The starting design was an antibody Fv directed at the bacterial ribonuclease VapC, and the prediction gave it no reliable position on that target. All structures and outcomes here were computed, so the rankings reflect predicted interfaces and not measured affinities.

Target sequence: MSHCVLDCSAALSWVLPGESDAATDALLDTVAAAGAVAPALWPFEVANVLLMAERRGRIMPAERQQALVLLGELQIHIDGQAVARAWTDTLALAQVHRLTVYDASYLELAVRLGLPLASRDMELRSAASACGVSLSI

Starting design: VH: QVQLVQSGAEVKKPGASVKVSCKAFGYTSRLDYIHWVRQAPGQGLEWVGWIIPRVGITRYAQKFQGRVTMTRDTSISTAYMELSRLRSDDTAVYYCARTDLFSPAKFDSWGQGTMVTVSS VL: DIQMTQSPSSVSASVGDRVTIACQASQYIGSLLNWYQQRPGKAPQLLIYAATNLESGVPSRFSGSGSGTDFTLTINSLQPEDFATYYCQQYLLLIFTFGGGTKLEIK

Predicted structure:
Amino acid sequence: MSHCVLDCSAALSWVLPGESDAATDALLDTVAAAGAVAPALWPFEVANVLLMAERRGRIMPAERQQALVLLGELQIHIDGQAVARAWTDTLALAQVHRLTVYDASYLELAVRLGLPLASRDMELRSAASACGVSLSI
Amino acid sequence: QVQLVQSGAEVKKPGASVKVSCKAFGYTSRLDYIHWVRQAPGQGLEWVGWIIPRVGITRYAQKFQGRVTMTRDTSISTAYMELSRLRSDDTAVYYCARTDLFSPAKFDSWGQGTMVTVSS
Amino acid sequence: DIQMTQSPSSVSASVGDRVTIACQASQYIGSLLNWYQQRPGKAPQLLIYAATNLESGVPSRFSGSGSGTDFTLTINSLQPEDFATYYCQQYLLLIFTFGGGTKLEIK
Repeated sequence: MSHCVLDCSAALSWVLPGESDAATDALLDTVAAAGAVAPALWPFEVANVLLMAERRGRIMPAERQQALVLLGELQIHIDGQAVARAWTDTLALAQVHRLTVYDASYLELAVRLGLPLASRDMELRSAASACGVSLSI
Repeated sequence: QVQLVQSGAEVKKPGASVKVSCKAFGYTSRLDYIHWVRQAPGQGLEWVGWIIPRVGITRYAQKFQGRVTMTRDTSISTAYMELSRLRSDDTAVYYCARTDLFSPAKFDSWGQGTMVTVSS
Repeated sequence: DIQMTQSPSSVSASVGDRVTIACQASQYIGSLLNWYQQRPGKAPQLLIYAATNLESGVPSRFSGSGSGTDFTLTINSLQPEDFATYYCQQYLLLIFTFGGGTKLEIK
């Protein structure tokens, strides 16, 4: 059903100026066709990064709105079980892999669903590789 | 400069469908939007919807939901608008127009227009 | 969809006159509004974006003002080439709506 677990950094590469490359463009094509899944944190992270980019003058309010419309049209499903695992599996993965609990929520989801994790964050990618769920982007 | 070239005029009977094409030439950004805007004779502009050709995502004006379908063929840089169950009040010039994600919602290129006439 | 009410529907004016065209949105749209000029038989051309910003190459006699729900296009000292139809256009959440147009005719 879904192609991957989608990290905020990967999704933002599609909508922030100067952040895309051939690998992230290929990911966009695949996510548009097959969908993705993300933990409940994801929409808050996306909104915050875009708002901060606007406040720093990197994008205009219209560009923030357009980015959210694009991301909202993609089939990105929010997983309902991540919240319940925050103090158990997610916390354990954060401790083992030296991640924040926020980053570990993406890893827990990828491991639980058996899906590759798409991220541009080097520490999260390293942890994903150690768990056999890394996606090259 | 992006240039948009549309298919030729069409005459249709009520109840039929029409499919208008819009081919893009020149530089295009990764996330171009191709919009369709129509204008009935002597009337104002009316937005029909948009498609992002790269990914096939669409959005339609509420008035056209259920009657319009926008598609594309990226191999030939062409977007399509199909309008079904045509009525006489669908008679209009249909324009395609371009915007992109990194310019505030500006129509910076327009096709030449396609006249669609619906008459019995 | 957000409705745009544009007034007047037509206006007759002379070269050198000042003309004001109004648009009202059915709900708050911030500054997400553009103004276009359309000559007969031609595609519309952008004049003002984001309510107040003059598009490159557009004469300074054109200005836009307003935010929220009420917007105004002003043309100072009309020139012969300014006789055309003018449209406002909102784009909140990338759902586009044009005003009904204001036809500006020479007196």

Binder residues carry the prefix H: for the heavy chain or L: for the light chain, and target residues have no prefix. Numbering is sequential along each chain. Each variant was built on the best design so far, called the reference, and compared with it.

## Variant 1: H:Leu31

H:p.Leu31Tyr, in CDR-H1, came out behind in the prediction. The mutation exchanged a branched aliphatic side chain for a larger aromatic one bearing a hydroxyl. Neither design settled into a dependable pose, so contacts could not explain the loss. The starting design remained the reference.

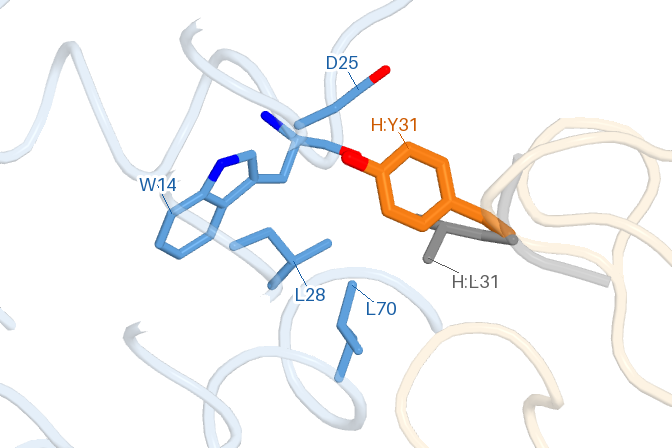
H:p.Leu31Tyr is shown with the old side chain in gray, the new one in orange, and target residues Trp14, Asp25, Leu28 and Leu70 in blue. These views use one predicted model apiece and draw its polar contacts as dashes; the text goes by what most predictions agree on, which may be fewer bonds.

## Variant 2: H:Ala105 and L:Leu93

H:p.Ala105Ser/L:p.Leu93Asp gave a poorer predicted binder and was dropped. It added a hydroxyl to CDR-H3 and replaced a hydrophobic residue in CDR-L3 with a negative charge. The placement on the target was still uncertain, and the effects of the two mutations could not be separated.

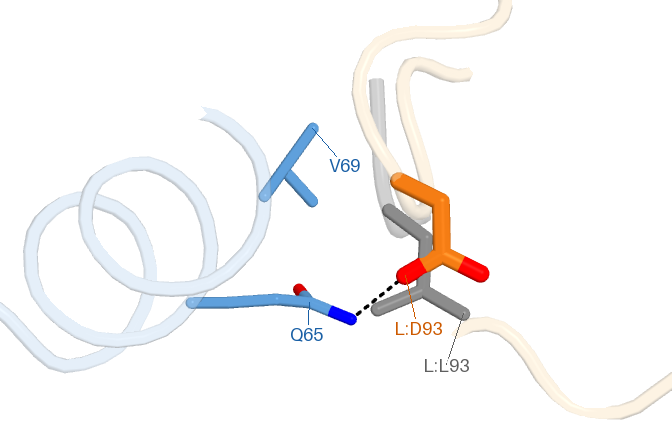
L:p.Leu93Asp is shown with target residues Gln65 and Val69.

## Variant 3: L:Tyr91

With L:p.Tyr91His, in CDR-L3, predicted binding was greatly improved. The Fv now took up a defined pose, in which L:His91 only grazed target Ala62. So small a contact hardly accounted for the gain. One possibility is that the larger tyrosine had obstructed the approach or distorted the neighbouring loops. This variant became the reference.

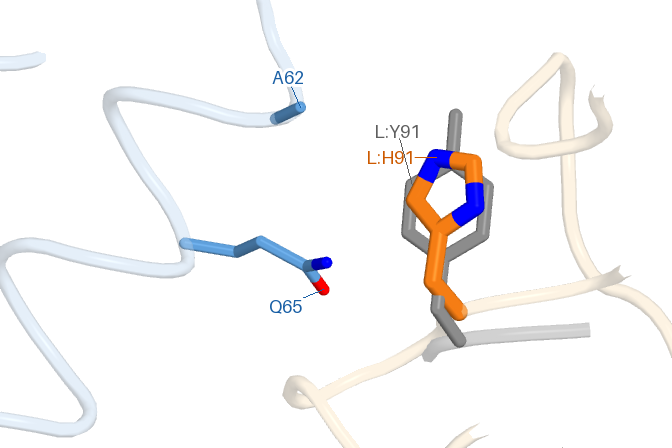
L:p.Tyr91His is shown with target residues Ala62 and Gln65.

## Variant 4: H:Pro104

H:p.Pro104Ser, in CDR-H3, was predicted to improve binding and was carried forward. Proline had rested against Ala62, Glu63 and Gln66 on a target helix. Serine instead formed hydrogen bonds to Glu63 through both its backbone and its side chain. Proline has neither a backbone NH nor a hydroxyl, so serine plausibly suited the carboxylate better.

Other contacts also shifted and may have contributed. The backbones of H:Asp100 and H:Ala105 gained hydrogen bonds to Gln66, while H:Tyr33 lost its hydrogen bond and packing with that residue.

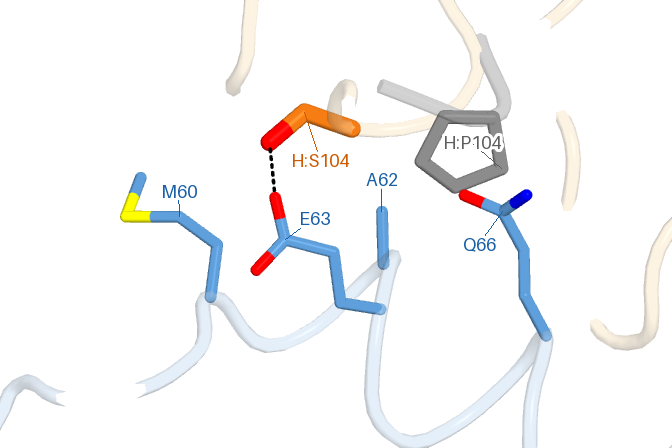
H:p.Pro104Ser is shown with target Met60, Ala62, Glu63 and Gln66, with the old binder laid onto the new pose.

## Variant 5: H:Leu31

Predicted binding was reduced by H:p.Leu31Phe. Leucine had packed against target Leu28 and Leu70, and phenylalanine kept those contacts while also reaching Trp14. The added contact did not explain the decline. Since tyrosine had also fallen behind, this hydrophobic site may fit a branched side chain better than a broad, rigid ring. Leucine was retained.

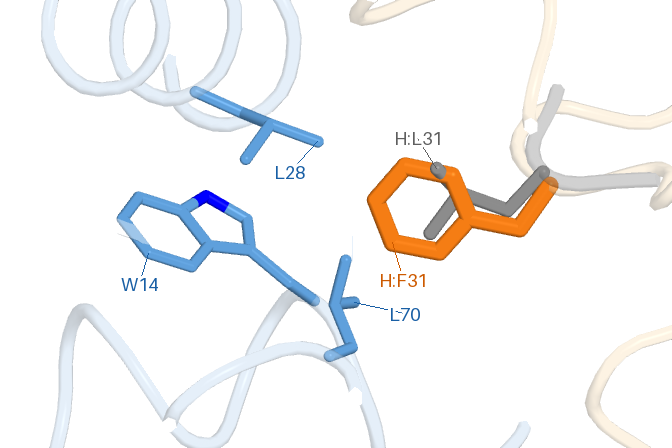
H:p.Leu31Phe is shown with target Trp14, Leu28 and Leu70.

## Variant 6: H:Ile57 and L:Asn53

H:p.Ile57Trp/L:p.Asn53Asp left predicted binding essentially unchanged and was not kept. In CDR-H2, isoleucine had contacted target Glu73, whereas tryptophan spread across Ala32, Leu70, Glu73 and Leu74. In CDR-L2, aspartate brushed Met60 as lightly as asparagine had. The backbone hydrogen bond from H:Ala105 to Gln66 disappeared. The broader packing may have been worth little, or may have been offset by the other changes.

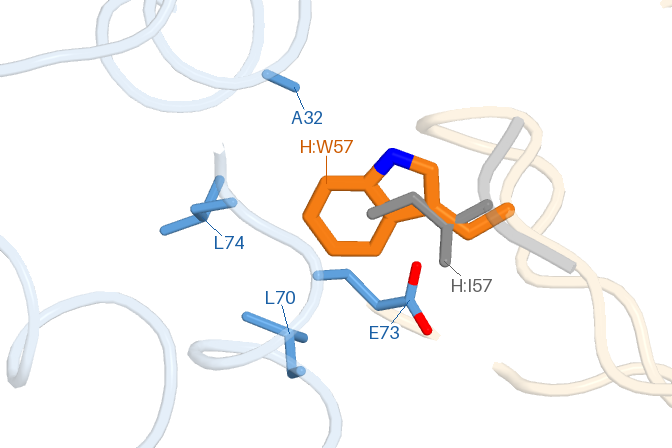
H:p.Ile57Trp is shown with target Ala32, Leu70, Glu73 and Leu74.

## Variant 7: L:Asn53

L:p.Asn53Arg was predicted to be harmless, with no clear benefit. The long arginine side chain lay against Met60, a target loop residue that asparagine had scarcely reached. That extra packing apparently mattered little by itself, and the reference stayed as it was.

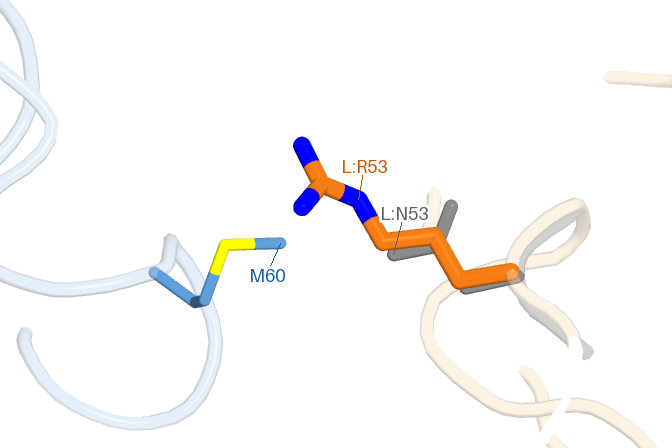
L:p.Asn53Arg is shown with target Met60.

## Variant 8: H:Phe107

H:p.Phe107Met, in CDR-H3, came out about level in the prediction. Neither hydrophobic side chain made lasting contact with the target, which may be why the exchange was tolerated. Elsewhere, H:Tyr33 gained a hydrogen bond to the backbone of Gln66 without evident advantage. Phenylalanine stayed.

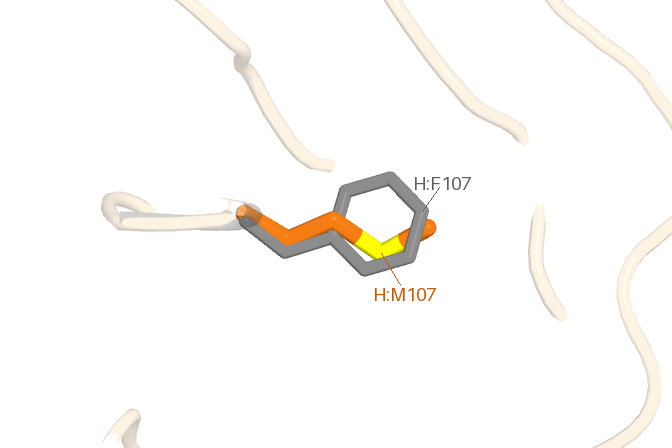
H:p.Phe107Met is shown with no target residue near enough to be drawn.

## Variant 9: H:Arg30

Predicted binding was about the same after H:p.Arg30His, in CDR-H1. Arginine had formed a salt bridge with target Asp25 and hydrogen bonds to the backbones of Ser13 and Trp14, and had both packed against and hydrogen-bonded to Ser20. Histidine kept the bond to Trp14 and made a hydrogen bond to Asp25. This smaller polar network seemed sufficient, but the mutation was not adopted.

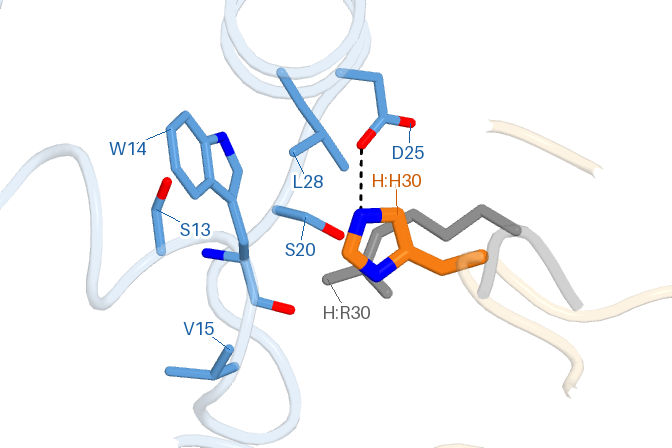
H:p.Arg30His is shown with target Ser13, Trp14, Val15, Ser20, Asp25 and Leu28.

## Variant 10: H:Ile57 and H:Ser104

H:p.Ile57Pro/H:p.Ser104Tyr was a far poorer predicted binder and was discarded. Proline preserved the packing that isoleucine had made with target Glu73. Tyrosine leaned on Met60 and Glu63 but lost serine's hydrogen bonds to Glu63, while H:Tyr33 gained one to the Gln66 backbone. Depriving the carboxylate of its partner was a plausible cost, although proline could also have strained CDR-H2.

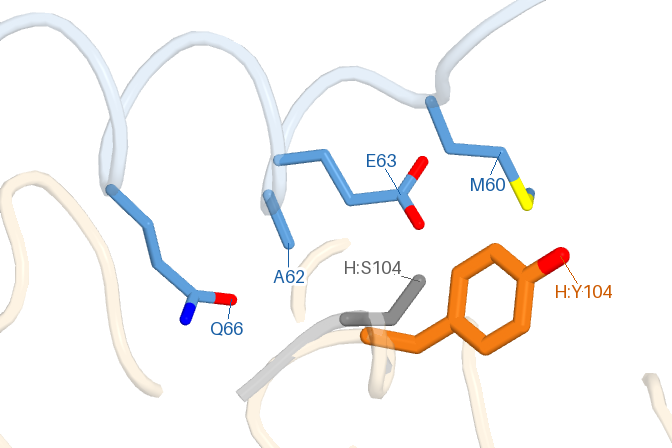
H:p.Ser104Tyr is shown with target Met60, Ala62, Glu63 and Gln66.

## Variant 11: H:Val55 and L:Leu93

The pair H:p.Val55Ala/L:p.Leu93Tyr was predicted to impair binding and was set aside. Valine in CDR-H2 had covered target Leu28 and Ala32, whereas the shorter alanine made only faint contact with Ala32. The backbone hydrogen bond from L:93 to Gln65 survived, and H:Tyr33 again gained one to the Gln66 backbone. Lost hydrophobic packing offered the simplest explanation, but a penalty from the new tyrosine could not be excluded.

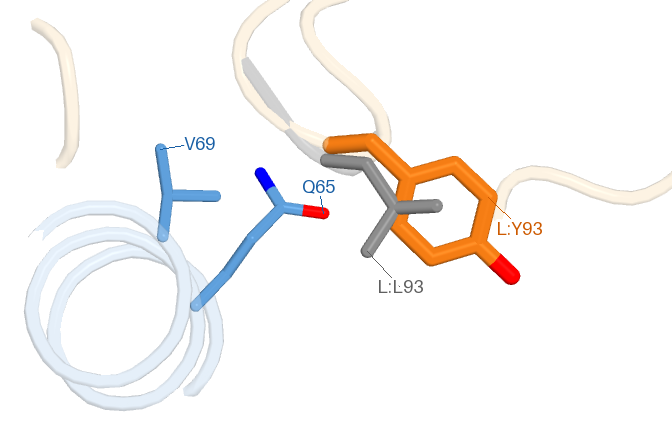
L:p.Leu93Tyr is shown with target Gln65 and Val69.

## Variant 12: L:Asn53 and L:Leu94

L:p.Asn53Arg/L:p.Leu94Ser came out ahead in the prediction, and both mutations entered the reference. Arginine again turned a marginal contact with target Met60 into packing. In CDR-L3, leucine had touched Gln66 and Val69, while serine touched only Val69.

Because the arginine alone had been neutral on the same reference, the gain probably depended on the serine, by itself or in combination. A small polar residue may have eased crowding near Gln66, though the contacts did not establish this.

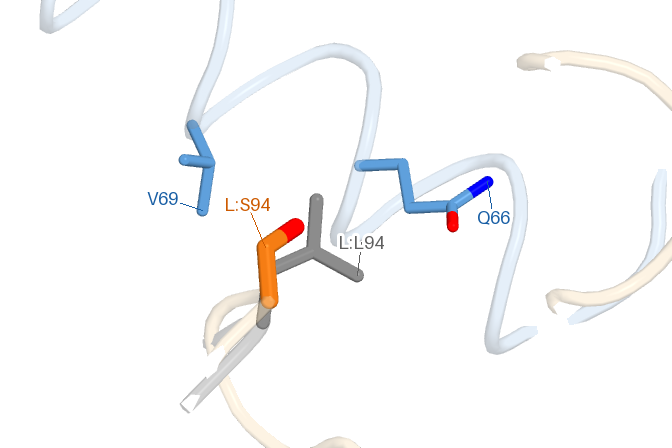
L:p.Leu94Ser is shown with target Gln66 and Val69.

## Variant 13: H:Ile57

H:p.Ile57Arg was predicted to be harmful. Arginine kept the packing with target Glu73 and added hydrogen bonds to the backbones of Ala32 and Glu73. H:Trp50 gained packing with Val69 and Glu73, and H:Tyr33 bonded to the Gln66 backbone. However, packing was lost between H:Arg54 and Asp25 and between L:Leu32 and Gln65. Those losses, or another positive charge near H:Arg54 and H:Arg59, may have outweighed the gains. Isoleucine was retained.

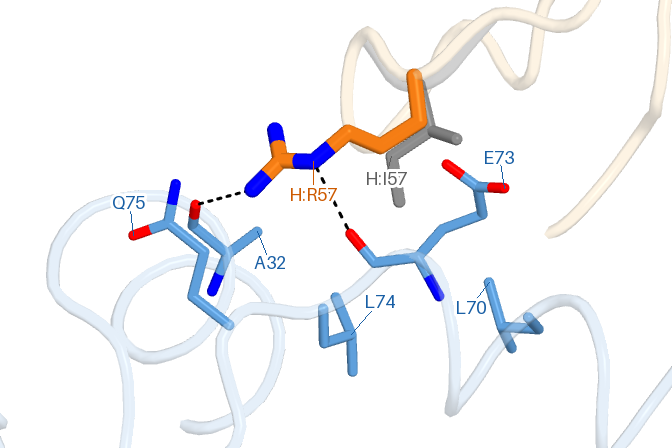
H:p.Ile57Arg is shown with target Ala32, Leu70, Glu73, Leu74 and Gln75.

## Variant 14: H:Ser104 and L:Phe96

With H:p.Ser104Tyr/L:p.Phe96Asn, predicted binding was sharply reduced, so the reference stood. Tyrosine again replaced the hydrogen bonds to target Glu63 with packing against Met60 and Glu63. H:Leu31 also lost its packing with Leu28, as did L:Leu32 with Pro61 and Gln65. Neither residue at L:96 in CDR-L3 contacted the target consistently, but removing the ring could have disturbed support for the loops. The two large losses pointed to their shared tyrosine, although it was never tested alone.

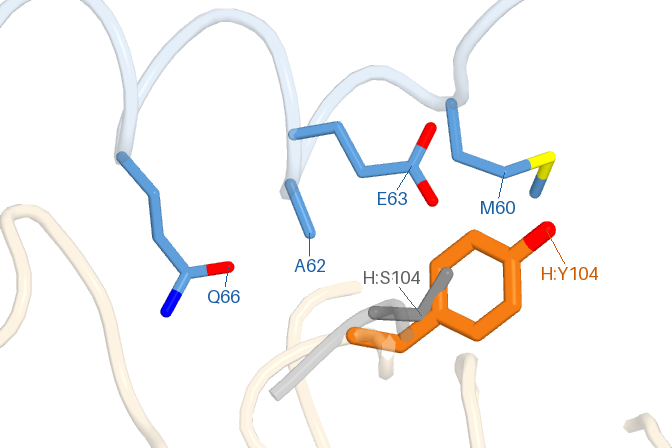
H:p.Ser104Tyr is shown in this variant with target Met60, Ala62, Glu63 and Gln66.

## Variant 15: L:Leu93

L:p.Leu93Phe made no appreciable difference to predicted binding and was not carried forward. Phenylalanine preserved the backbone hydrogen bond to target Gln65 and added packing against the same residue. A main-chain bond can survive a change of side chain, and the ring seemed to add little.

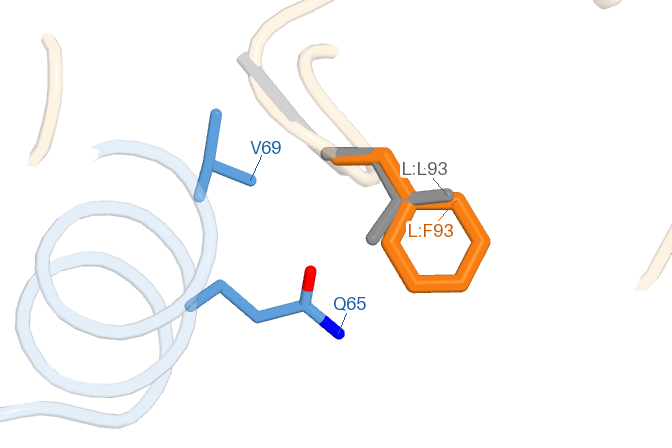
L:p.Leu93Phe is shown with target Gln65 and Val69.

## The final design and what the target favors

The best design overall was variant 12, which carried H:p.Pro104Ser/L:p.Asn53Arg/L:p.Tyr91His/L:p.Leu94Ser. It was a far better predicted binder than the starting design, and its interface was modelled with confidence.

Final design: VH: QVQLVQSGAEVKKPGASVKVSCKAFGYTSRLDYIHWVRQAPGQGLEWVGWIIPRVGITRYAQKFQGRVTMTRDTSISTAYMELSRLRSDDTAVYYCARTDLFSSAKFDSWGQGTMVTVSS VL: DIQMTQSPSSVSASVGDRVTIACQASQYIGSLLNWYQQRPGKAPQLLIYAATRLESGVPSRFSGSGSGTDFTLTINSLQPEDFATYYCQQHLLSIFTFGGGTKLEIK

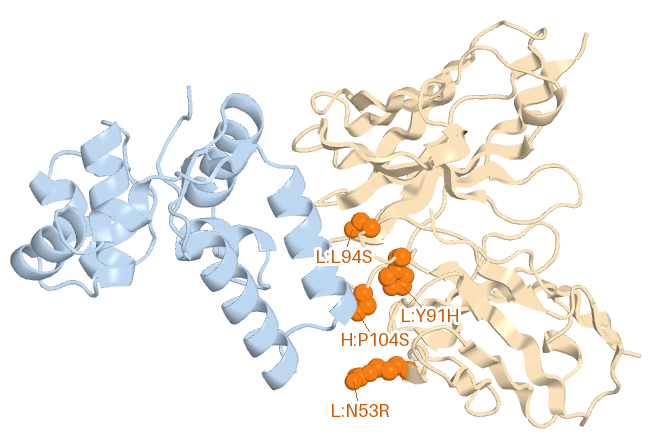
The whole final complex is shown with the target in pale blue, the binder in pale orange, and side chains that differ from the start as orange spheres.

In the final model, the heavy chain supplied most of the hydrophobic contact. H:Leu31 met Leu28 and Leu70, H:Val55 met Leu28 and Ala32, and H:Leu101 and H:Phe102 together covered Val15 through Pro17. Salt bridges joined H:Arg30 to Asp25, H:Arg54 to Asp29 and H:Arg59 to Glu73. The target helix beginning at Pro61 received hydrogen bonds from H:Ser104 and the backbones of H:Leu101 and L:Leu93, with packing from L:Leu32 and L:Ser94. Several of these positions were never varied, so their importance was inferred from contacts alone.

The predictions favored histidine over tyrosine at L:91 most strongly. They also favored a small hydrogen-bond donor at H:104 facing Glu63, serine at L:94 in the presence of L:Arg53, and branched aliphatic side chains at H:31 and probably H:55. Either arginine or histidine served at H:30. They argued against aromatic rings at H:31, arginine at H:57 and, with less certain attribution, tyrosine at H:104. Enlarging a side chain to add contacts did not by itself improve predicted binding to this surface.